# Shaping a minibinder to the surface of AmpD

The target is AmpD from Prevotellaceae, a 1,6-anhydro-N-acetylmuramyl-L-alanine amidase, an enzyme that breaks down bacterial cell-wall fragments.

Target sequence: MKKPLKPLKQVSLLVVHCTATKCNRPFSVENLVACGEAKYGQCSYHYYVRRDGEVIPLLPETVQGVHARHYNYCSLGIVYEGGLNEKGQAYDTRTEAQKHALYELLKDLTEEYPQARIVGHCELPHVAKDCPCYFPSREYANLQPK

Starting minibinder, 76 residues: GTYEKPTLKEKKQFLIRIFYEVFGDRDLDNHDLFKLAPFLEELEEEGFKFILYRDGNTKTIITDEEKVKEKLREFF

The two are predicted to dock like this:
């Protein structure tokens, strides 16, 4: 059954995620989208950052994602490819291209939503995960609202 | 009914059902969901076949479900 997409009427958070996939095993856009559609009837995230730094827009920013329990109504979901090392352990696997792309994307988004705060998924209350395997609130301190 | 090649979405819907049959009410979060991709790749590399049987409004994946469950328990 296909459910209507919920509108996103406010953006007060930019939440950074990883796919928690091995850095040496590509996780295609098709797989990412198919996972969300299979479980939720929709893609889960607004932006996907591939290992080569390609930024792929997915959901329109006017539509709620399914990426952060209790925060989907007020957030954009940004997910990067990776988050596990070759041994399957949680690790900051971001390539230099991904680091650059994430920064530029978040900079652009904070210009569009000047009151939005940048956090990692694990920095939200009651999230017992390593996702995104670094601390966006600290890394992007210079992009946070004043 | 007809026998078709399932879409990626249909194979994932099947694996989500199998996940719940194996693990019960365990929450399938997005990371668990994404882990189904390499699991499916391993099954297909091992020669598992997935056929979609469509009969009216009913869609059924035909495969060796007990062996898929066995592999799933090992993978997770």
């Amino acid at each position: 059954m296909k459910k209507p997409l919920k509108p996103l009427k406010q953006v007060s958070l930019l939440v950074v995620h990883c796919t928690a996939t091995k850095c040496n095993r590509p996780f295609s856009v098709e797989n990412l989208v198919a996972c969300g559609e299979a479980k939720y009837g929709q893609c889960s995230y607004h932006y996907y950052v591939r290992r080569d730094g390609e930024v792929i827009p997915l959901l329109p920013e006017t539509v709620q994602g399914v990426h952060a329990r209790h925060y989907n109504y007020c957030s954009l979901g940004i997910v990067y490819e990776g988050g596990l090392n070759e041994k399957g352990q949680a690790y900051d696997t971001r390539t230099e291209a991904q680091k650059h792309a994430l920064y530029e994307l978040l900079k652009d988004l904070t210009e569009e939503y000047p009151q939005a705060r940048i956090v990692g998924h694990c920095e939200l209350p009651h999230v017992a995960k390593d996702c995104p395997c670094y601390f966006p609130s600290r890394e992007y301190a210079n992009l946070q609202p004043k | 009914g007809t026998y078709e090649k399932p879409t990626l979405k249909e194979k994932k819907q099947f694996l989500i059902r199998i996940f719940y049959e194996v693990f019960g009410d365990r929450d399938l979060d997005n990371h668990d969901l994404f882990k189904l991709a390499p699991f499916l790749e391993e099954l297909e590399e091992e020669g598992f076949k997935f056929i979609l049987y469509r009969d009216g409004n009913t869609k059924t994946i035909i495969t060796d479900e007990e062996k898929v469950k066995e592999k799933l328990r090992e993978f997770f």

The site includes a target helix running from Glu30 to Tyr40 and neighbouring loops carrying Thr19, Arg25, Phe27, Tyr45 and Lys129. The binder meets it with two helices and their connecting loop. All structures and binding effects here are computed, not measured.

Each candidate adds mutations to the incumbent, the best design so far, which stays in place unless outperformed.

## The second helix and its flanks

Predicted affinity following Q13I and L33I, with the starting design as reference, decreases sharply. Binder Ile13 still touches target Ala38, and Ile33 still touches target Cys35 and Lys39, but the backbone hydrogen bond from binder Leu28 to target Lys39 disappears. Isoleucine branches close to the backbone and may fit less comfortably, though the contacts hardly explain so large a drop.

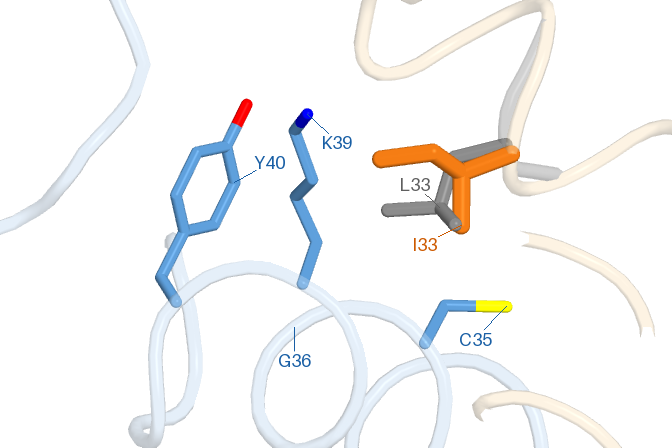
L33I beside target Cys35, Lys39 and Tyr40, with the old side chain gray, the new one orange and target residues blue. Throughout, dashed lines are the polar contacts of just the one model drawn; only those that persist from model to model count as bonds in the text.

Under H31R, F34T and E42R, modelled binding is far worse, and no reliable bound structure emerges. In the incumbent, binder His31 hydrogen-bonds to the backbone of target Cys18, while Phe34 nestles among target Thr19, Phe27, Leu32, Cys35 and Tyr45. Threonine probably cannot fill that pocket, and the arginines add positive charge near target Lys129 and Arg25. Any of these could contribute.

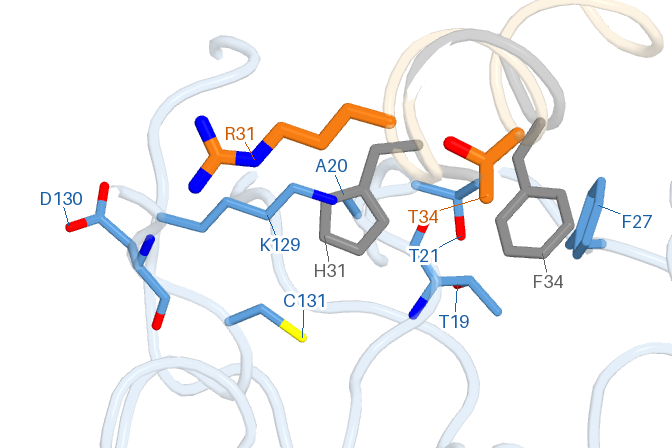
F34T and H31R laid onto the earlier design's pose, near target Thr19, Ala20, Phe27 and Cys131.

The model says L28W with L33N greatly weakens the interface, again leaving the binder's placement uncertain. Binder Leu33 lay against target Cys35 and Lys39, a contact that polar asparagine may serve poorly. Tryptophan might also crowd the binder's loop.

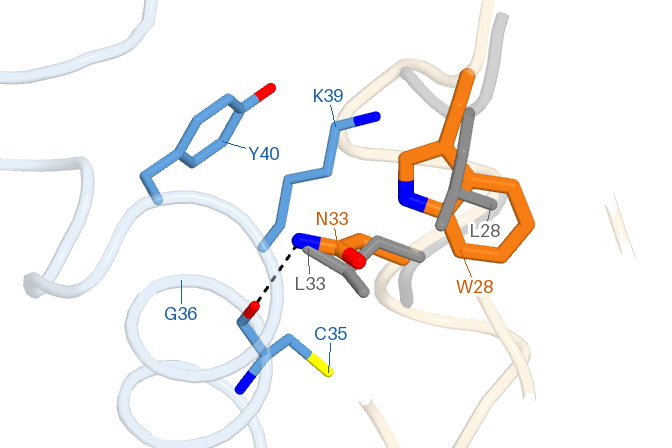
L33N and L28W near target Cys35, Lys39 and Tyr40.

Together, Y20R, D27E and P38L strengthen predicted binding, and this candidate becomes the incumbent. Binder Pro38 only grazed target Arg25, whereas leucine rests on both Arg25 and Phe27 and may favor a more regular helix. Binder Glu27 just reaches target Arg69. Binder Arg20, however, replaces a hydrogen bond to target Lys39 with a close approach of like charges. A winning combination need not be helpful in every part.

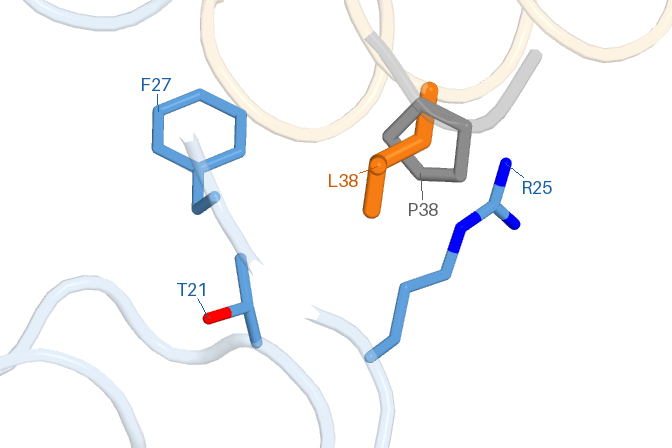
P38L beside target Thr21, Arg25 and Phe27.

## Along the target's helix

In silico, the K9Y and N30I candidate's affinity declines relative to the incumbent. Binder Tyr9 keeps the old lysine's contacts with target Glu37 and Ala38. Binder Asn30 had hydrogen-bonded to target Ser44, Tyr45 and the Val66 backbone; isoleucine cannot, and leans on target Cys35 and Tyr40 instead. Losing that polar network is a plausible cost.

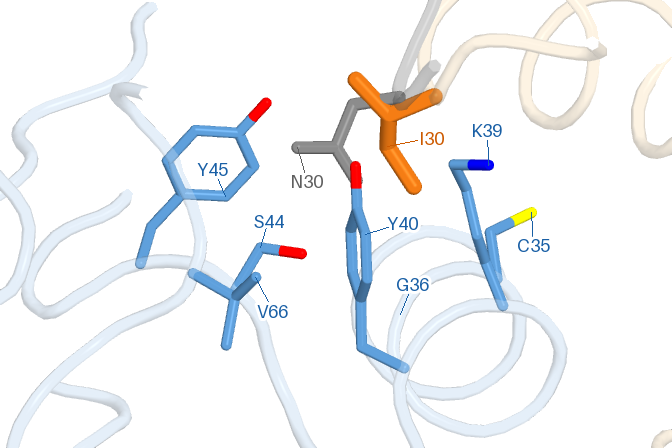
N30I among target Cys35, Tyr40, Ser44, Tyr45 and Val66.

Computed affinity following I16T decreases. Binder Ile16 covered target Ala38 and Lys39, and the smaller, more polar threonine holds no lasting contact. Although lysine ends in a charge, its hydrocarbon stem offers a useful packing surface.

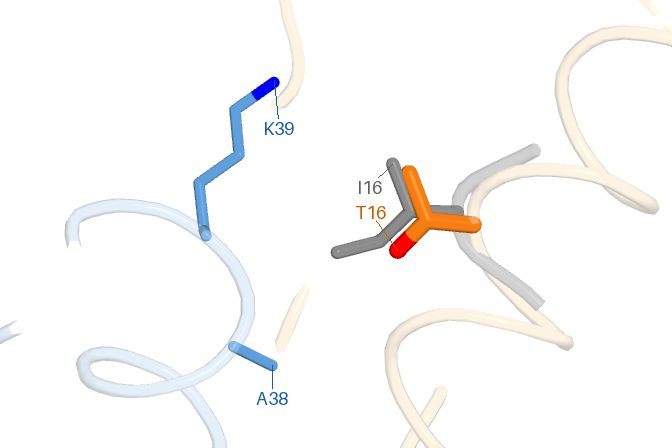
I16T opposite target Ala38 and Lys39.

Under I16V, predicted binding is worse. Valine is nonpolar, yet it too loses target Ala38 and Lys39. Read alongside threonine, this suggests that binder position 16 needs reach as well as hydrophobicity.

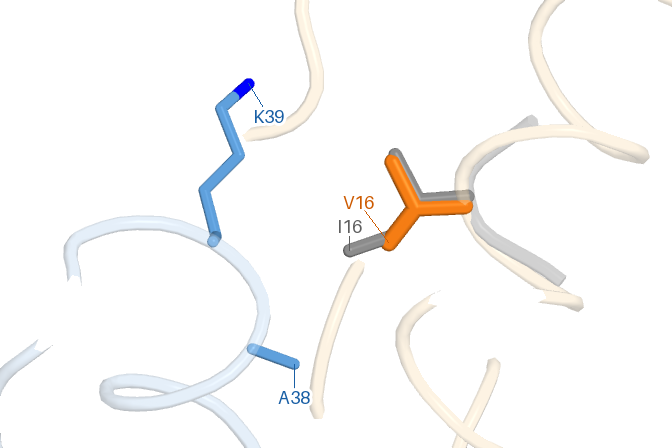
I16V opposite target Ala38 and Lys39.

## The Arg25 edge and the binder's loop

The model says L38N with E45W leaves the interface about as strong, so the incumbent stays. Binder Asn38 keeps target Arg25 but lets go of Phe27, while Trp45 finds no stable partner where glutamate merely brushed Arg25. This edge seems tolerant, which cautions against crediting Leu38 alone for the earlier gain.

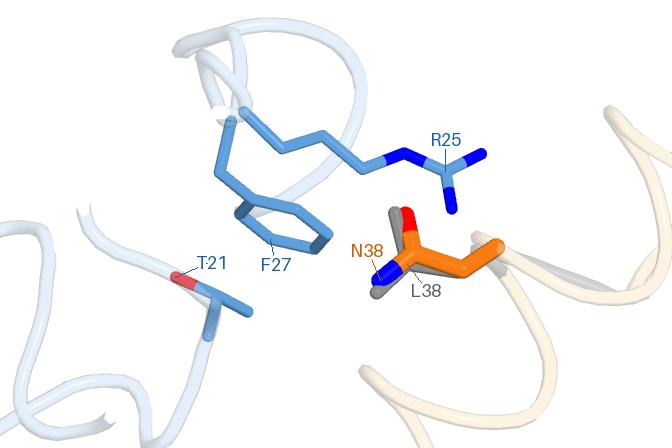
L38N beside target Thr21, Arg25 and Phe27.

The combination E27Q, D29E and A37S weakens predicted binding. Binder Glu29 preserves the salt bridge to target Lys129, and Ser37 adds a hydrogen bond to target Asn31. However, binder Leu38 slips off target Phe27, and Gln27 removes a negative charge near target Arg69. An extra hydrogen bond does not guarantee a gain, perhaps because its partners must first shed water.

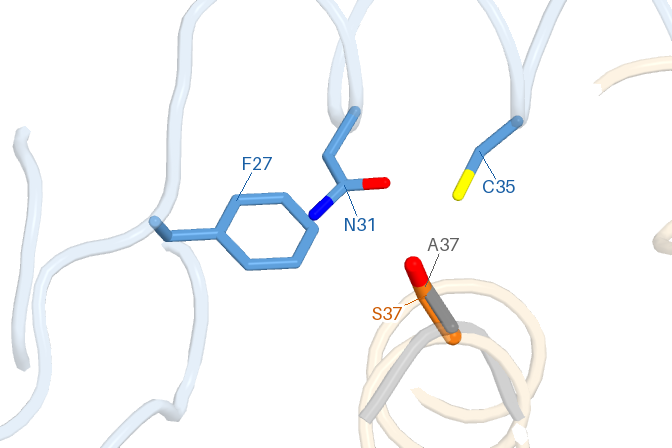
A37S near target Phe27, Asn31 and Cys35.

In silico, the affinity of the K9A, L28Y and L33A candidate falls below the incumbent's. Binder Tyr28 gains contact with target Lys39, but Ala9 no longer reaches target Glu37 or Ala38. Binder Ala33 keeps only target Cys35, giving up Lys39 and Tyr40. The packing lost through truncation probably outweighs what tyrosine adds.

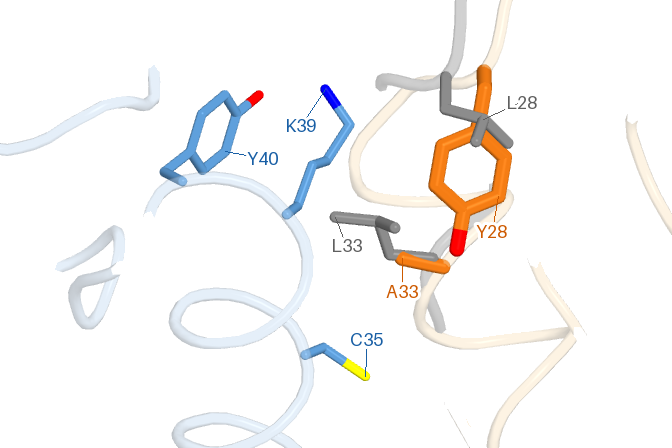
L33A and L28Y near target Cys35, Lys39 and Tyr40.

## Packing surfaces of both helices

Modelled affinity following K9R and I16V decreases. Binder Arg9 lies on target Glu37 and Ala38 as lysine did, while Val16 again falls short of target Ala38 and Lys39. Since I16V is unfavorable alone, it is the likely cause.

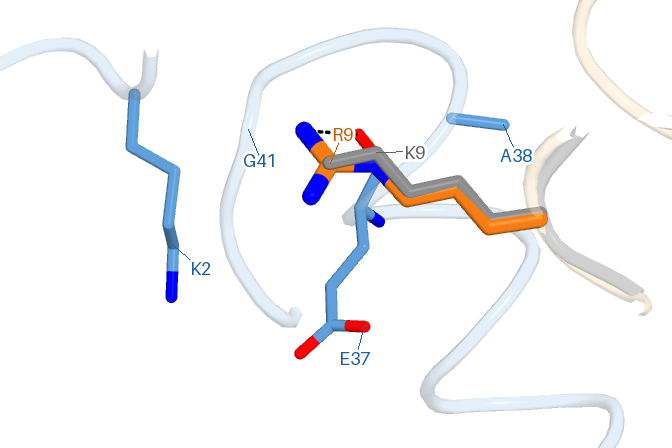
K9R beside target Glu37 and Ala38.

Under L28R and F34L, predicted binding is much worse. Binder Leu34 retains most of the phenylalanine's pocket but misses target Tyr45. Binder Arg28 makes no settled contact and puts a positive charge where leucine skimmed target Lys39 and Tyr40. Either lost packing or repulsion could matter, and this candidate cannot separate them.

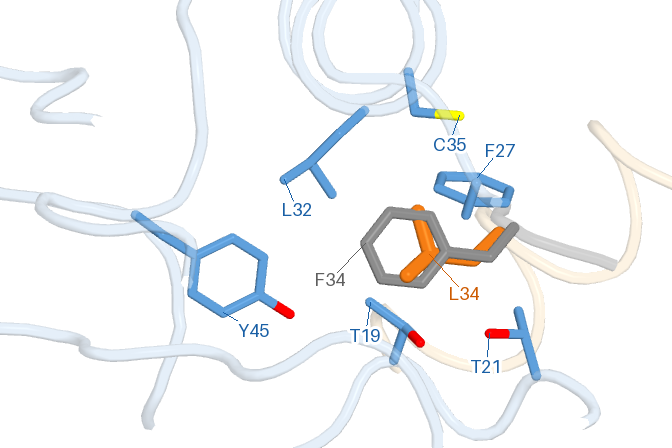
F34L among target Thr19, Phe27, Leu32, Cys35 and Tyr45.

The model says E45L leaves the interface essentially intact, and the mutation is not kept. Binder Glu45 had only a glancing contact with target Arg25, and leucine has no persistent one. As with tryptophan here, hydrophobic bulk seems to add nothing without a surface to cover.

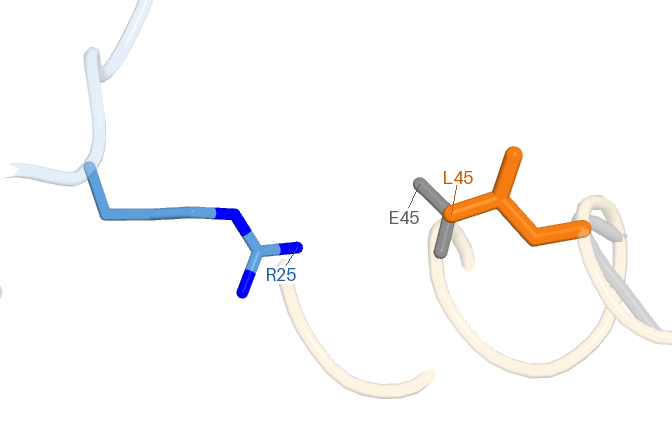
E45L near target Arg25.

Combining Q13N, I16T and L38T weakens computed binding. Binder Asn13 and Thr16 both withdraw from target Ala38, and Thr38 only skims target Thr21, Arg25 and Phe27. Neighbouring first-helix contacts loosen too. Binder Glu45 gains a salt bridge to target Arg25, apparently too little to compensate for the shorter side chains.

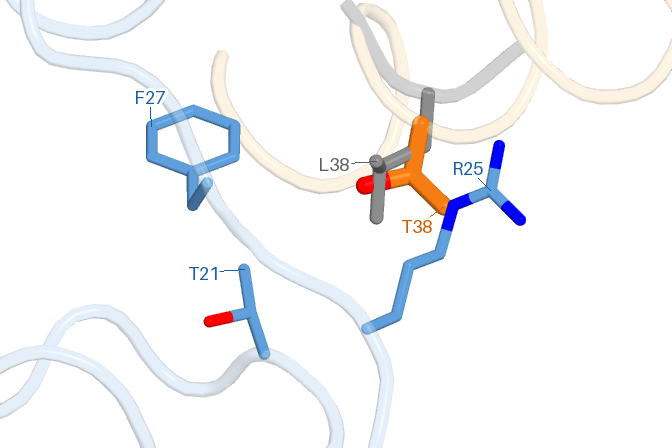
L38T beside target Thr21, Arg25 and Phe27.

In silico, the L28I and E42D candidate's affinity improves, making it the new incumbent. Binder Ile28 touches target Lys39 and Tyr40 as lightly as leucine did. Binder Asp42 forms a salt bridge to target Arg25 that glutamate did not, while Leu38 adds a backbone hydrogen bond to Arg25 and contact with target Thr21. Better engagement of Arg25 is a reasonable explanation, though neither mutation is tested alone.

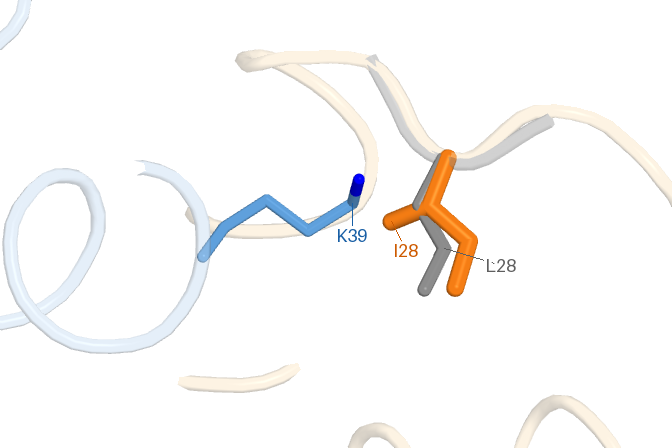
L28I beside target Lys39.

Predicted affinity following K12I increases, and the mutation is carried forward. Binder Lys12 hydrogen-bonded to target Asn31 and lay against Ala34 and Cys35. Isoleucine gives up the bond but covers target Ala34, Cys35 and Ala38. These small side chains form a nonpolar patch that appears to suit a hydrophobic partner better than a charged one.

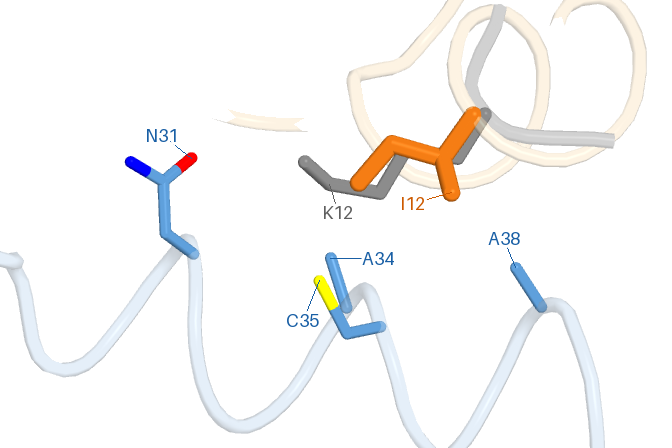
K12I against target Asn31, Ala34, Cys35 and Ala38.

## Around the Phe27 and Tyr45 pocket

Under K9R and F34L, modelled binding is largely unaffected, so the incumbent remains. Binder Arg9 preserves the lysine's contacts, and Leu34 again loses only target Tyr45 from its pocket. Leucine therefore seems tolerable here, which points to Arg28 in the earlier steep decline, although the surrounding design has since changed.

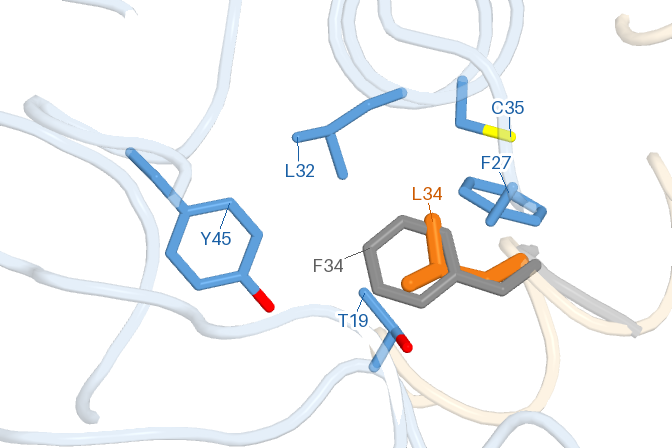
F34L in the pocket of target Thr19, Phe27, Leu32, Cys35 and Tyr45.

The model says L8Q, H31Y and L33N together weaken the interface. Binder Gln8 adds a hydrogen bond to target Asn31. Binder Tyr31 trades histidine's bonds to the target's Cys18 backbone and Lys129 for one to His121. Binder Asn33 bonds to the target's Cys35 backbone but abandons Lys39 and Tyr40. The new bonds apparently fail to repay the lost ones and the lost packing.

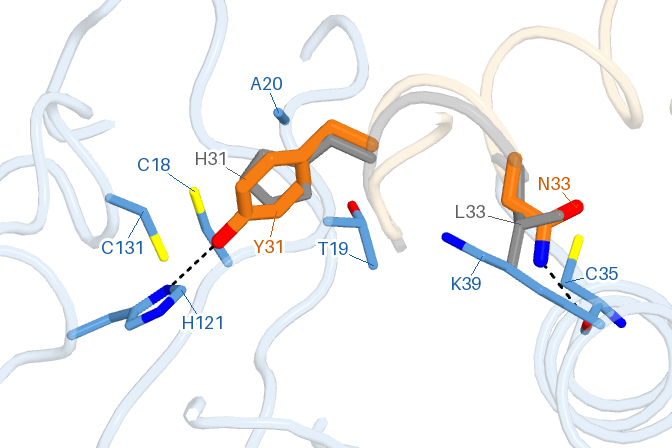
H31Y and L33N near target Cys18, Cys35, Lys39 and His121.

The pair I12Q and F34Y weakens predicted binding. Binder Gln12 scarcely reaches the nonpolar patch that isoleucine covered, consistent with the result for K12I. Binder Tyr34 keeps the ring's contacts, though its hydroxyl may be costly to bury, and binder His31 loses its bond to target Lys129.

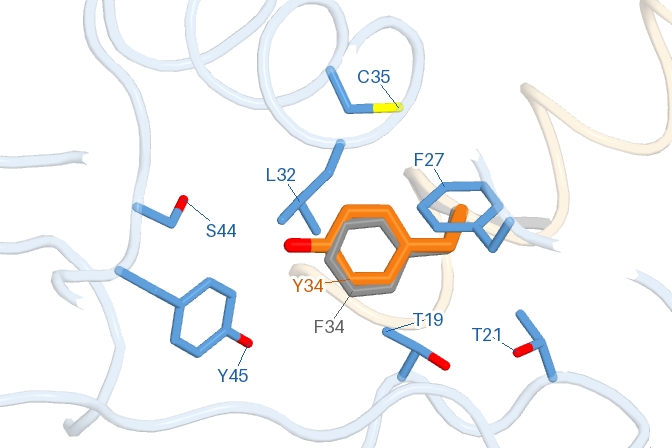
F34Y among target Thr19, Phe27, Leu32, Cys35 and Tyr45.

## The whole interface

The best design carries K12I, Y20R, D27E, L28I, P38L and E42D. It is predicted to bind far better than the start, with a confidently modelled interface.

Final sequence: GTYEKPTLKEKIQFLIRIFREVFGDREIDNHDLFKLALFLEDLEEEGFKFILYRDGNTKTIITDEEKVKEKLREFF

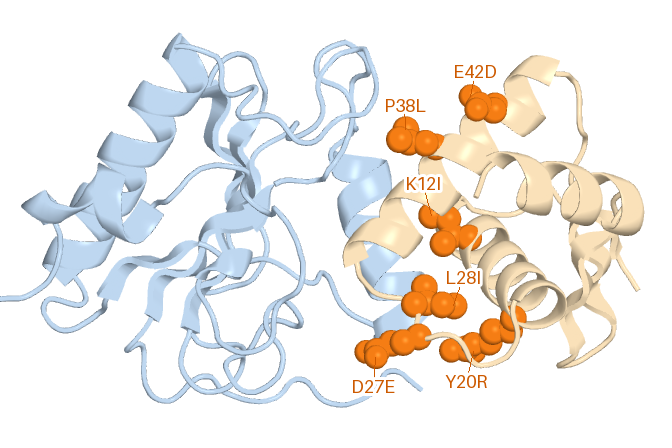
The final complex, with the target pale blue, the binder pale orange and the side chains that differ from the start as orange spheres.

The predictions favor nonpolar cover over the target's helix. The clearest evidence is for isoleucine at binder positions 12 and 16, spanning target Ala34, Cys35, Ala38 and Lys39. They also favor keeping binder Leu33 against target Cys35, Lys39 and Tyr40, and a large hydrophobe, phenylalanine or perhaps leucine, at position 34. Binder Asn30 and His31 supply hydrogen bonds worth preserving, although positions 30, 31, 33 and 34 are only changed in combinations.

Around this core, the favored design pairs acids with target bases: binder Glu27 with Arg69, Asp29 with Lys129, and Glu41 and Asp42 with Arg25. Binder position 45, and probably 38, allow more freedom. The predictions argue against shortening position 16, putting polar side chains at 12 or 33, placing arginine at 28, or trading established packing for a new hydrogen bond.